The target is an RNA-binding protein from Bacillota, possibly a single domain of it.

Target sequence: MESSLKIGQLVCSKRGRDRGRFYLVLEIINETFVYLVDGEKRRMENPKPKNVKHLKAYPMVAENLASQWEAGQYSGNSEIRRVIAEFKQTLLNQESETRG

Starting minibinder: SKEFLRRFKIILKAIRGKISGKEVQEAIKKASPEQREELIELLEQAEESQEEAVEILKKDPSQKEKSIQIYEDRVNAIKELINEIKSQ

Here is the predicted structure of the unmutated complex.
Amino acid sequence: MESSLKIGQLVCSKRGRDRGRFYLVLEIINETFVYLVDGEKRRMENPKPKNVKHLKAYPMVAENLASQWEAGQYSGNSEIRRVIAEFKQTLLNQESETRG
Amino acid sequence: SKEFLRRFKIILKAIRGKISGKEVQEAIKKASPEQREELIELLEQAEESQEEAVEILKKDPSQKEKSIQIYEDRVNAIKELINEIKSQ
């Protein structure tokens, strides 16, 4: 987790008022801080800066969104919300399979 | 709508320092008074988000002044844009 996050990576907040909320990494400020978006309260115009140590990282990376953002392009809020929902569903499916 | 999405693109370019003064001026001239108010609200949200980053970076003693300056420049550019829209 503490190695380095990637643009487009799924993370979940471990701390603060937004604990439990999922985001995608929009921008890496430095090794300690990143900007986050969820397509809802935190959008591309008002991303949330957060310390990486307050985040749980997941292996999923939104490759298409990451490519757009690295190119300096805008992405729609509904696409961001849809990708997060899909990733969360994947986590729920994995959890259901292990409970069997 | 398409016009609302166009306003988003202008805001994103301004935040990243890539927007030209000509694109900004054209967008402002075409906006209705109602659209200008919506744009100001979006820009104020963007300003707050960039100010959050400036504050976090300033509290970290390992941060280089050049890195902080990037976000300070974004805040100032957004403030100037808001003032320009309000002066219409």

All structures and binding effects here are computed rather than measured, and may be mistaken.

What is the verdict on Ile56→Leu, in the binder's third helix?

Result: Beneficial, by prediction. Both side chains rest against target Phe33 and Pro49, so the contacts do not explain the gain, though leucine generally suits a helix better. This candidate becomes the parent, the design on which further swaps are made.

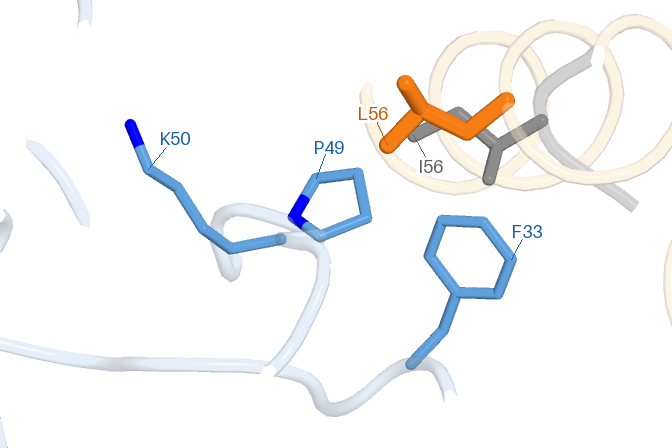
Ile56→Leu beside target Phe33, Pro49 and Lys50, with the old side chain gray, the new one orange and target residues blue. Throughout, dashed lines are the polar contacts of just the one model drawn; the text goes by what most predictions agree on, which may be fewer bonds.

Is the Gln63→Tyr candidate expected to bind the target worse?

Result: No, about equally, and the parent stays. In a binder loop, glutamine hydrogen-bonds to target Asn30 and lies against Phe33. Tyrosine makes no lasting contact, so those interactions appear dispensable in this candidate.

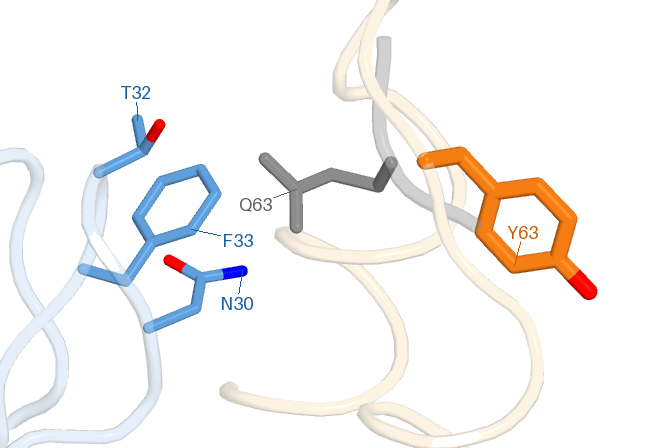
Gln63→Tyr near target Asn30, Thr32 and Phe33.

Would a candidate with Ser49→Phe, Leu56→Glu and Gln63→His be preferred over the parent?

Result: No, the parent is predicted to bind far better. The candidate cannot be placed reliably on the target. In the parent's third helix, Ser49 sits against target Asn46 and hydrogen-bonds to the Pro47 backbone. A ring may crowd that spot, and binder Glu56 would bring charge to a nonpolar patch, but no swap is isolated.

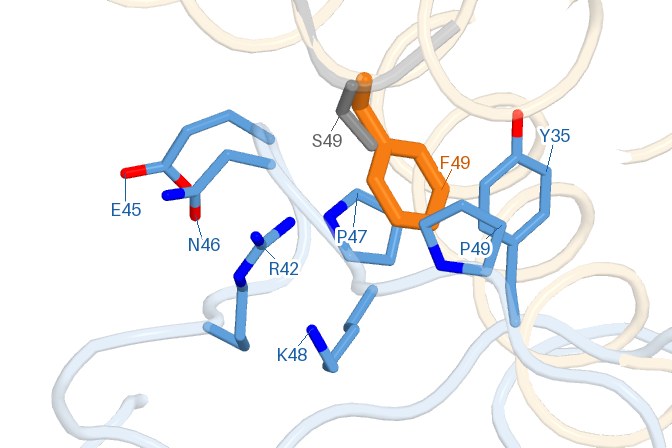
Ser49→Phe laid onto the parent's pose, among target Tyr35, Arg42 and Glu45 through Pro49.

Does Glu52→Val enhance binding to the target?

Result: No, it sharply reduces predicted binding. Glu52, on the binder's third helix, forms a salt bridge with target Arg42 and touches Pro49. With valine, no dependable binding arrangement emerges, suggesting that the charge pair helps anchor the helix.

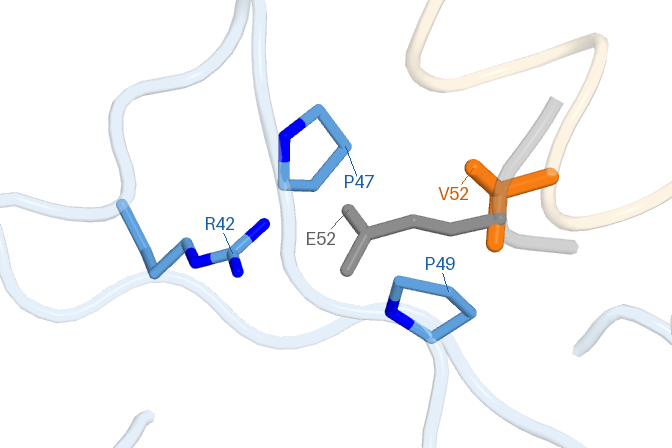
Glu52→Val with target Arg42, Pro47 and Pro49.

What is the verdict on Ser49→Val, Ala53→Tyr and Gln63→Phe together?

Result: Strongly detrimental in the prediction. The parent's small Ser49 and Ala53 lie close to the target, the alanine against its Tyr35 and Pro49. Larger side chains may push the helix away, but the candidate's placement is too uncertain to tell.

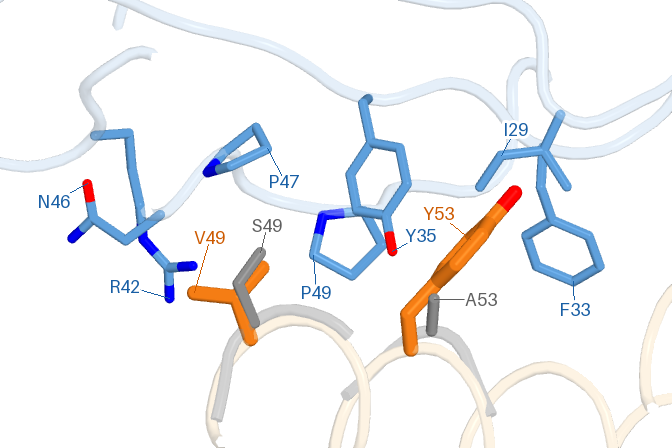
Ser49→Val and Ala53→Tyr overlaid on the parent's pose, near target Phe33, Tyr35, Pro47 and Pro49.

Is a candidate with Arg16→Phe, Gln45→Thr and Leu57→Ile predicted to bind worse?

Result: Yes, worse. The first swap removes a salt bridge to target Glu27. The second trades a hydrogen bond to target Arg43 for contact with Asn46, and the third keeps target Phe33 but loses Ile29. Any of these losses could contribute.

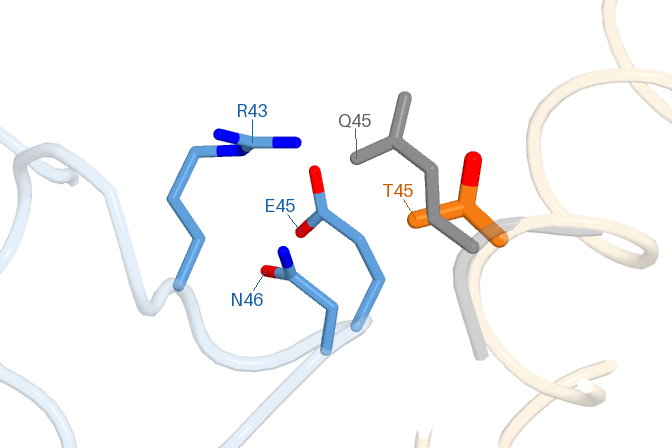
Gln45→Thr beside target Arg43, Glu45 and Asn46.

Would Leu5→Phe, Glu52→Ser and Asp60→Glu be preferred over the parent for engaging the target?

Result: No, the parent is expected to bind better. Binder position 5 loses only a glancing touch on target Tyr74, and position 60 still meets target Phe33. Binder Ser52 keeps contact with target Pro49 but lacks the bridge to Arg42, the likeliest cause given the valine result.

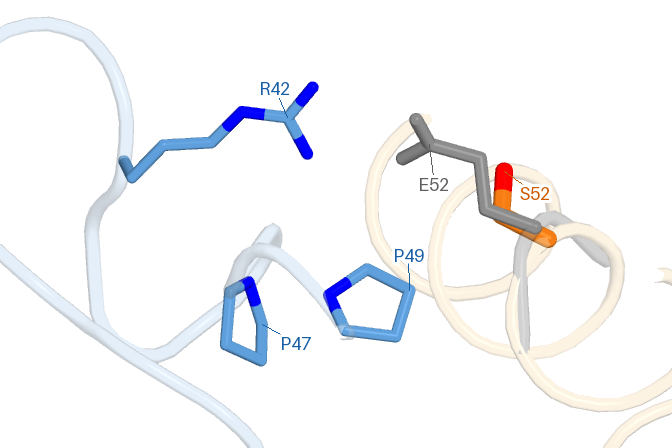
Glu52→Ser facing target Arg42, Pro47 and Pro49.

Does combining Lys13→Ser, Ser49→Leu and Tyr71→Val enhance binding?

Result: No, modelled binding falls steeply, and no trustworthy complex emerges. In the parent, Lys13 touches target Gly72, while Tyr71, on the fourth helix, hydrogen-bonds to target Glu27 and leans on Ile29 and Tyr35. Shortening these side chains may matter, as may enlarging binder Ser49.

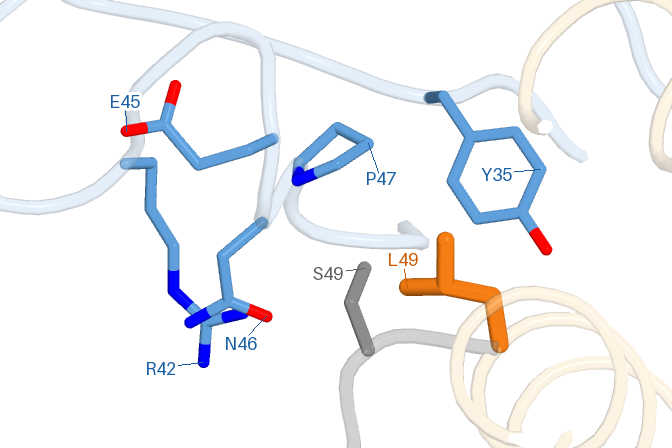
Ser49→Leu among target Tyr35, Arg42, Glu45, Asn46 and Pro47.

What is the verdict on Ala46→Ile?

Result: Highly detrimental, as computed. This third-helix position keeps its backbone hydrogen bond with target Glu45. Isoleucine also presses against that glutamate, while binder Phe8 loses contact with it. A nonpolar side chain that branches near the backbone may fit this polar spot poorly.

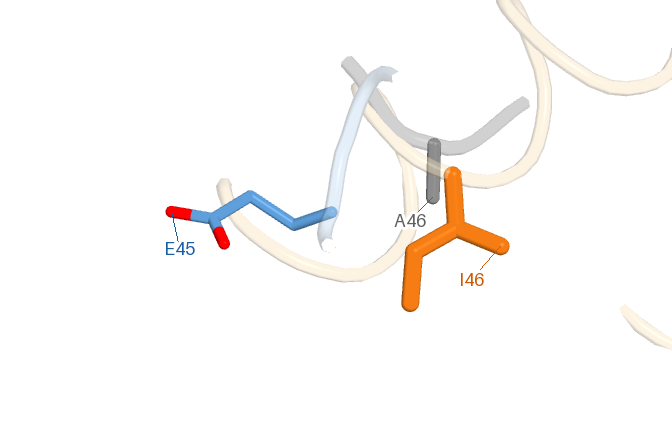
Ala46→Ile next to target Glu45.

Is the Gln63→Met candidate predicted to bind worse?

Result: Yes, worse. Methionine only grazes target Asn30, giving up glutamine's hydrogen bond there and its contact with Phe33. Tyrosine loses both without a penalty, however, so these contacts alone do not explain the drop.

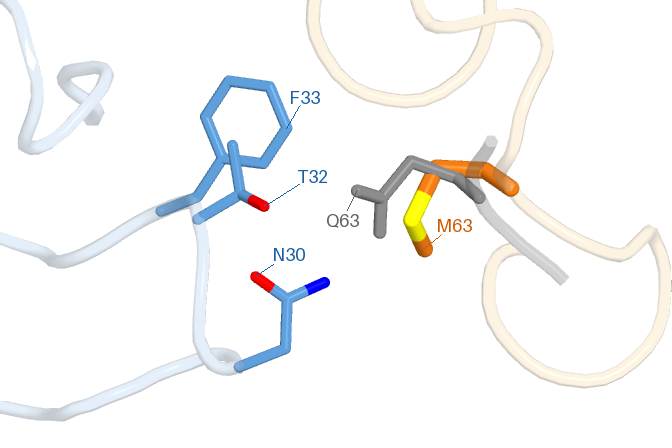
Gln63→Met near target Asn30, Thr32 and Phe33.

Would a candidate with Leu5→Ser and Phe8→Ala be preferred over the parent?

Result: No, neither is predicted to bind better, so the parent stays. On the binder's first helix, Leu5 brushes target Tyr74, and Phe8 lies against target Glu45 and Tyr74. The smaller replacements hold neither, suggesting that these contacts contribute little.

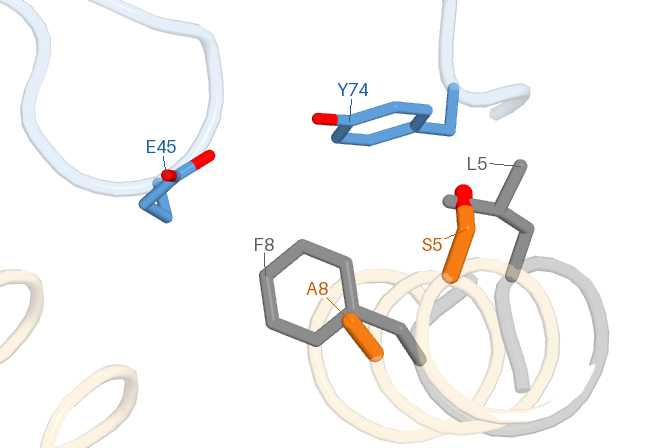
Phe8→Ala and Leu5→Ser with target Glu45 and Tyr74.

Does pairing Gln45→Ala with Gln50→Glu enhance binding?

Result: Yes, it enhances predicted binding, and both third-helix swaps enter the parent. Alanine gives up the hydrogen bond to target Arg43 and only skims Glu45 and Asn46. Binder Glu50, like glutamine before it, touches and hydrogen-bonds to target Tyr35. A charged acceptor may strengthen that bond, and alanine may steady the helix, but the credit cannot be divided.

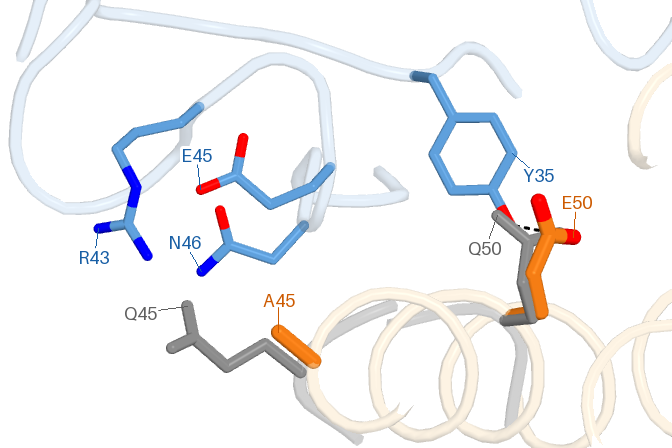
Gln45→Ala and Gln50→Glu with target Tyr35, Arg43, Glu45 and Asn46.

What is the verdict on Lys9→Glu?

Result: Neutral in the prediction, leaving the parent unchanged. On the binder's first helix, lysine touches target Tyr74. Glutamate keeps that contact, reaches Gln73 and hydrogen-bonds to the Tyr74 backbone, so extra contacts need not bring a gain.

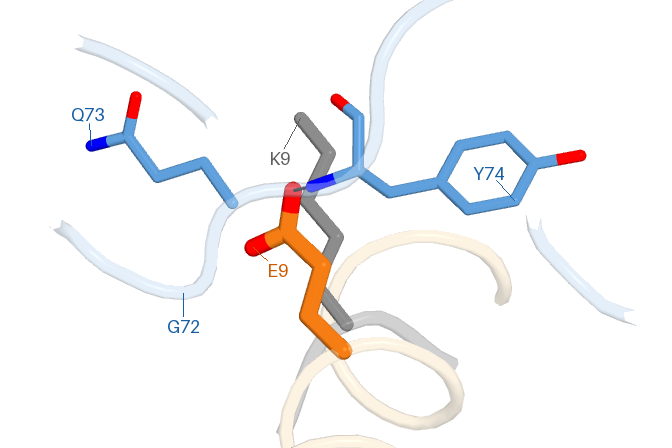
Lys9→Glu beside target Gly72, Gln73 and Tyr74.

Is a candidate with Ser49→Thr and Leu57→Ile expected to bind worse?

Result: Yes, far worse. Threonine adds contact with target Tyr35 but, despite its hydroxyl, loses the hydrogen bond to the Pro47 backbone. Binder position 57 meets target Phe33 either way. Threonine's extra methyl may misalign a snug site, although isoleucine could share the blame.

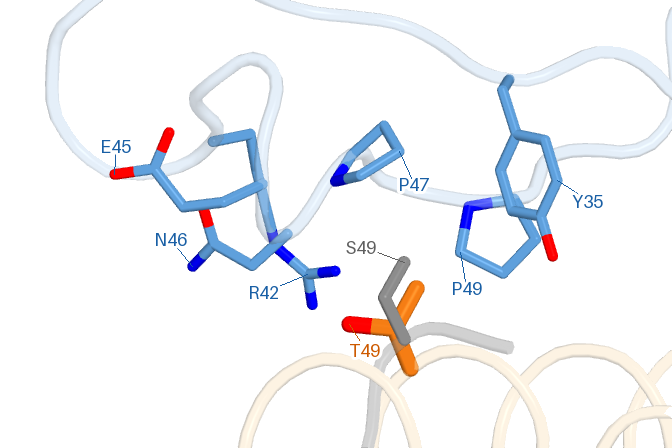
Ser49→Thr among target Tyr35, Asn46, Pro47 and their neighbours.

Would the Ser32→Thr candidate be preferred over the parent?

Result: No, computed binding is about the same, and the swap is dropped. This binder loop position makes no persistent contact with the target using either side chain.

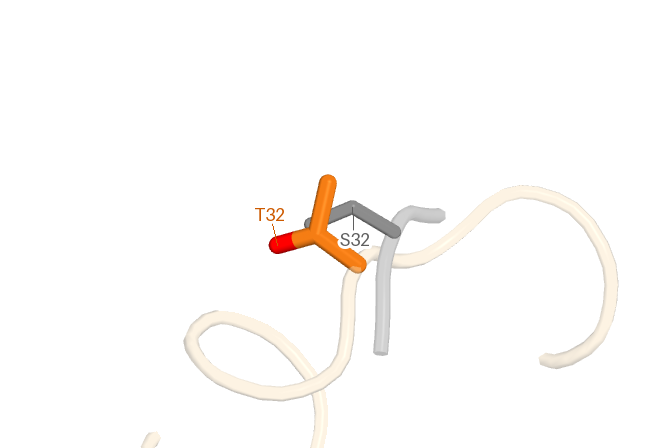
Ser32→Thr, with no target residue near enough to draw.

Does combining Ala45→Glu, Ser49→Val and Ala53→Leu enhance binding?

Result: No, it reduces predicted binding. The new glutamate forms a salt bridge with target Arg43 and a hydrogen bond to Asn46, while leucine trades target Tyr35 for Ile29 and Phe33. However, valine's side chain cannot hydrogen-bond to target Pro47, and binder Arg74 loses its bridge to target Glu27. These losses may outweigh the gains.

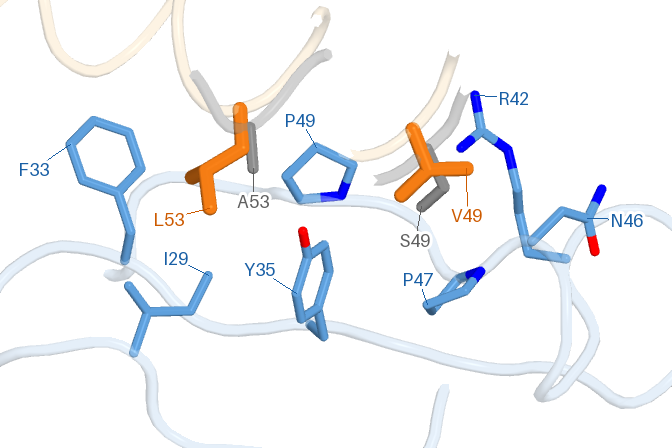
Ser49→Val and Ala53→Leu near target Ile29, Phe33, Tyr35, Pro47 and Pro49.

What is the verdict on Lys9→Glu, Ala46→Arg and Ala53→Leu together?

Result: Beneficial, by prediction, and all three join the parent. Arginine keeps the backbone bond with target Glu45, adds a salt bridge to Glu27 and a hydrogen bond to the Met44 backbone, and lies along Glu45 and Pro47. Leucine retains target Tyr35 and Pro49 while reaching Ile29 and Phe33. Binder Ser49 gains hydrogen bonds to target Tyr35 and Asn46. Glutamate again engages target Gln73 and Tyr74, but since it is neutral alone, the gain probably involves one or both of the other swaps.

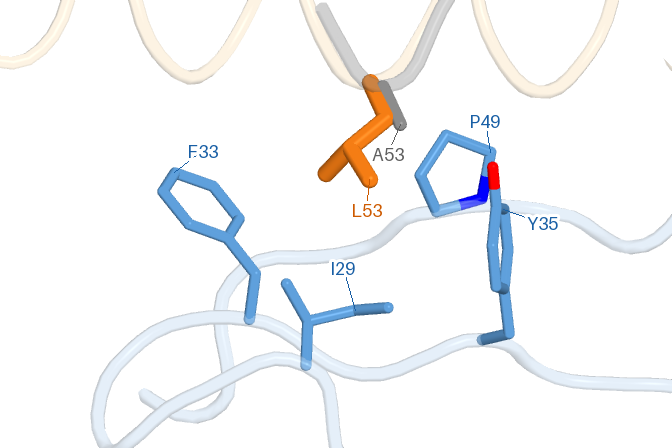
Ala53→Leu with target Ile29, Phe33, Tyr35 and Pro49.

Is a candidate with Leu53→Ala and Leu57→Val predicted to bind worse?

Result: Yes, much worse. Alanine no longer reaches target Ile29 or Phe33, though valine still touches Phe33. Hydrogen bonds from binder Ser49 to target Tyr35 and from binder Gln63 to target Thr32 also disappear. Shrinking both leucines probably leaves the nonpolar patch poorly covered.

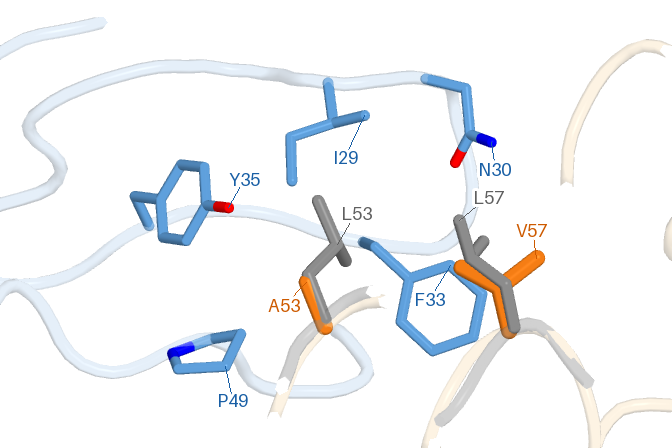
Leu53→Ala and Leu57→Val near target Ile29, Phe33, Tyr35 and Pro49.

Would a candidate with Glu50→Val and Leu56→Tyr be preferred over the parent?

Result: No, the parent is modelled to bind better. Valine loses the hydrogen bond to target Tyr35 and hardly reaches it, while the new tyrosine keeps target Phe33 and Pro49. Binder Arg46 also loses its bridge to target Glu27, and binder Ser49 its bond to target Asn46. A loosened polar network is a plausible cause, and either swap could be responsible.

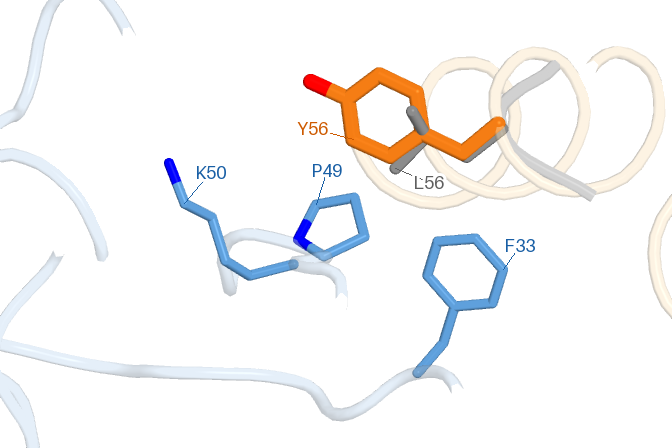
Leu56→Tyr beside target Phe33, Pro49 and Lys50.

The best design overall carries Lys9→Glu, Gln45→Ala, Ala46→Arg, Gln50→Glu, Ala53→Leu and Ile56→Leu. It is predicted to bind far better than the start, with a confidently modelled interface.

Final sequence: SKEFLRRFEIILKAIRGKISGKEVQEAIKKASPEQREELIELLEAREESEEELVELLKKDPSQKEKSIQIYEDRVNAIKELINEIKSQ

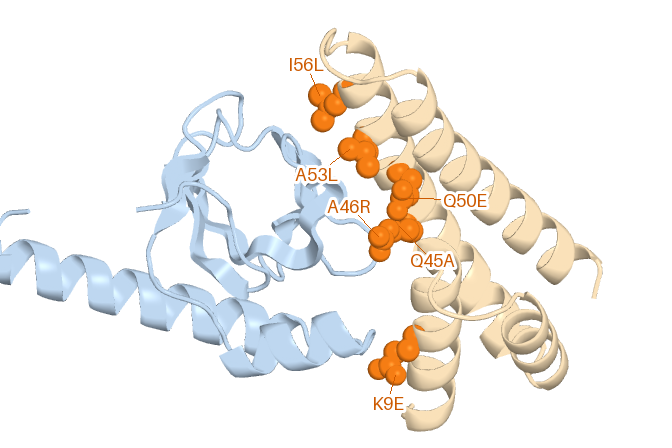
The whole final complex, with the target pale blue, the binder pale orange and side chains that differ from the start as orange spheres.

What does this target want from a binder?

The predictions favor an interface carried by the binder's third helix. Leucines at 53, 56 and 57 cover the target's nonpolar patch of Ile29, Phe33, Tyr35 and Pro49. Beside it, they favor specific polar partners: glutamate at 52 for target Arg42, glutamate at 50 for target Tyr35, arginine at 46 for target Glu27 and the Met44 backbone, and a small serine at 49 for the target's Pro47 backbone. Of these choices, only Leu56 and Glu52 are supported by single swaps, and the rest are inferred from combinations.

The predictions argue against isoleucine at binder position 46, removing the charge at 52, and shrinking 53 and 57 together. Every candidate that replaces binder Ser49 also fares worse, though always alongside other swaps. Binder positions 5, 8, 9 and 32 appear more forgiving, while 63 tolerates tyrosine but not methionine.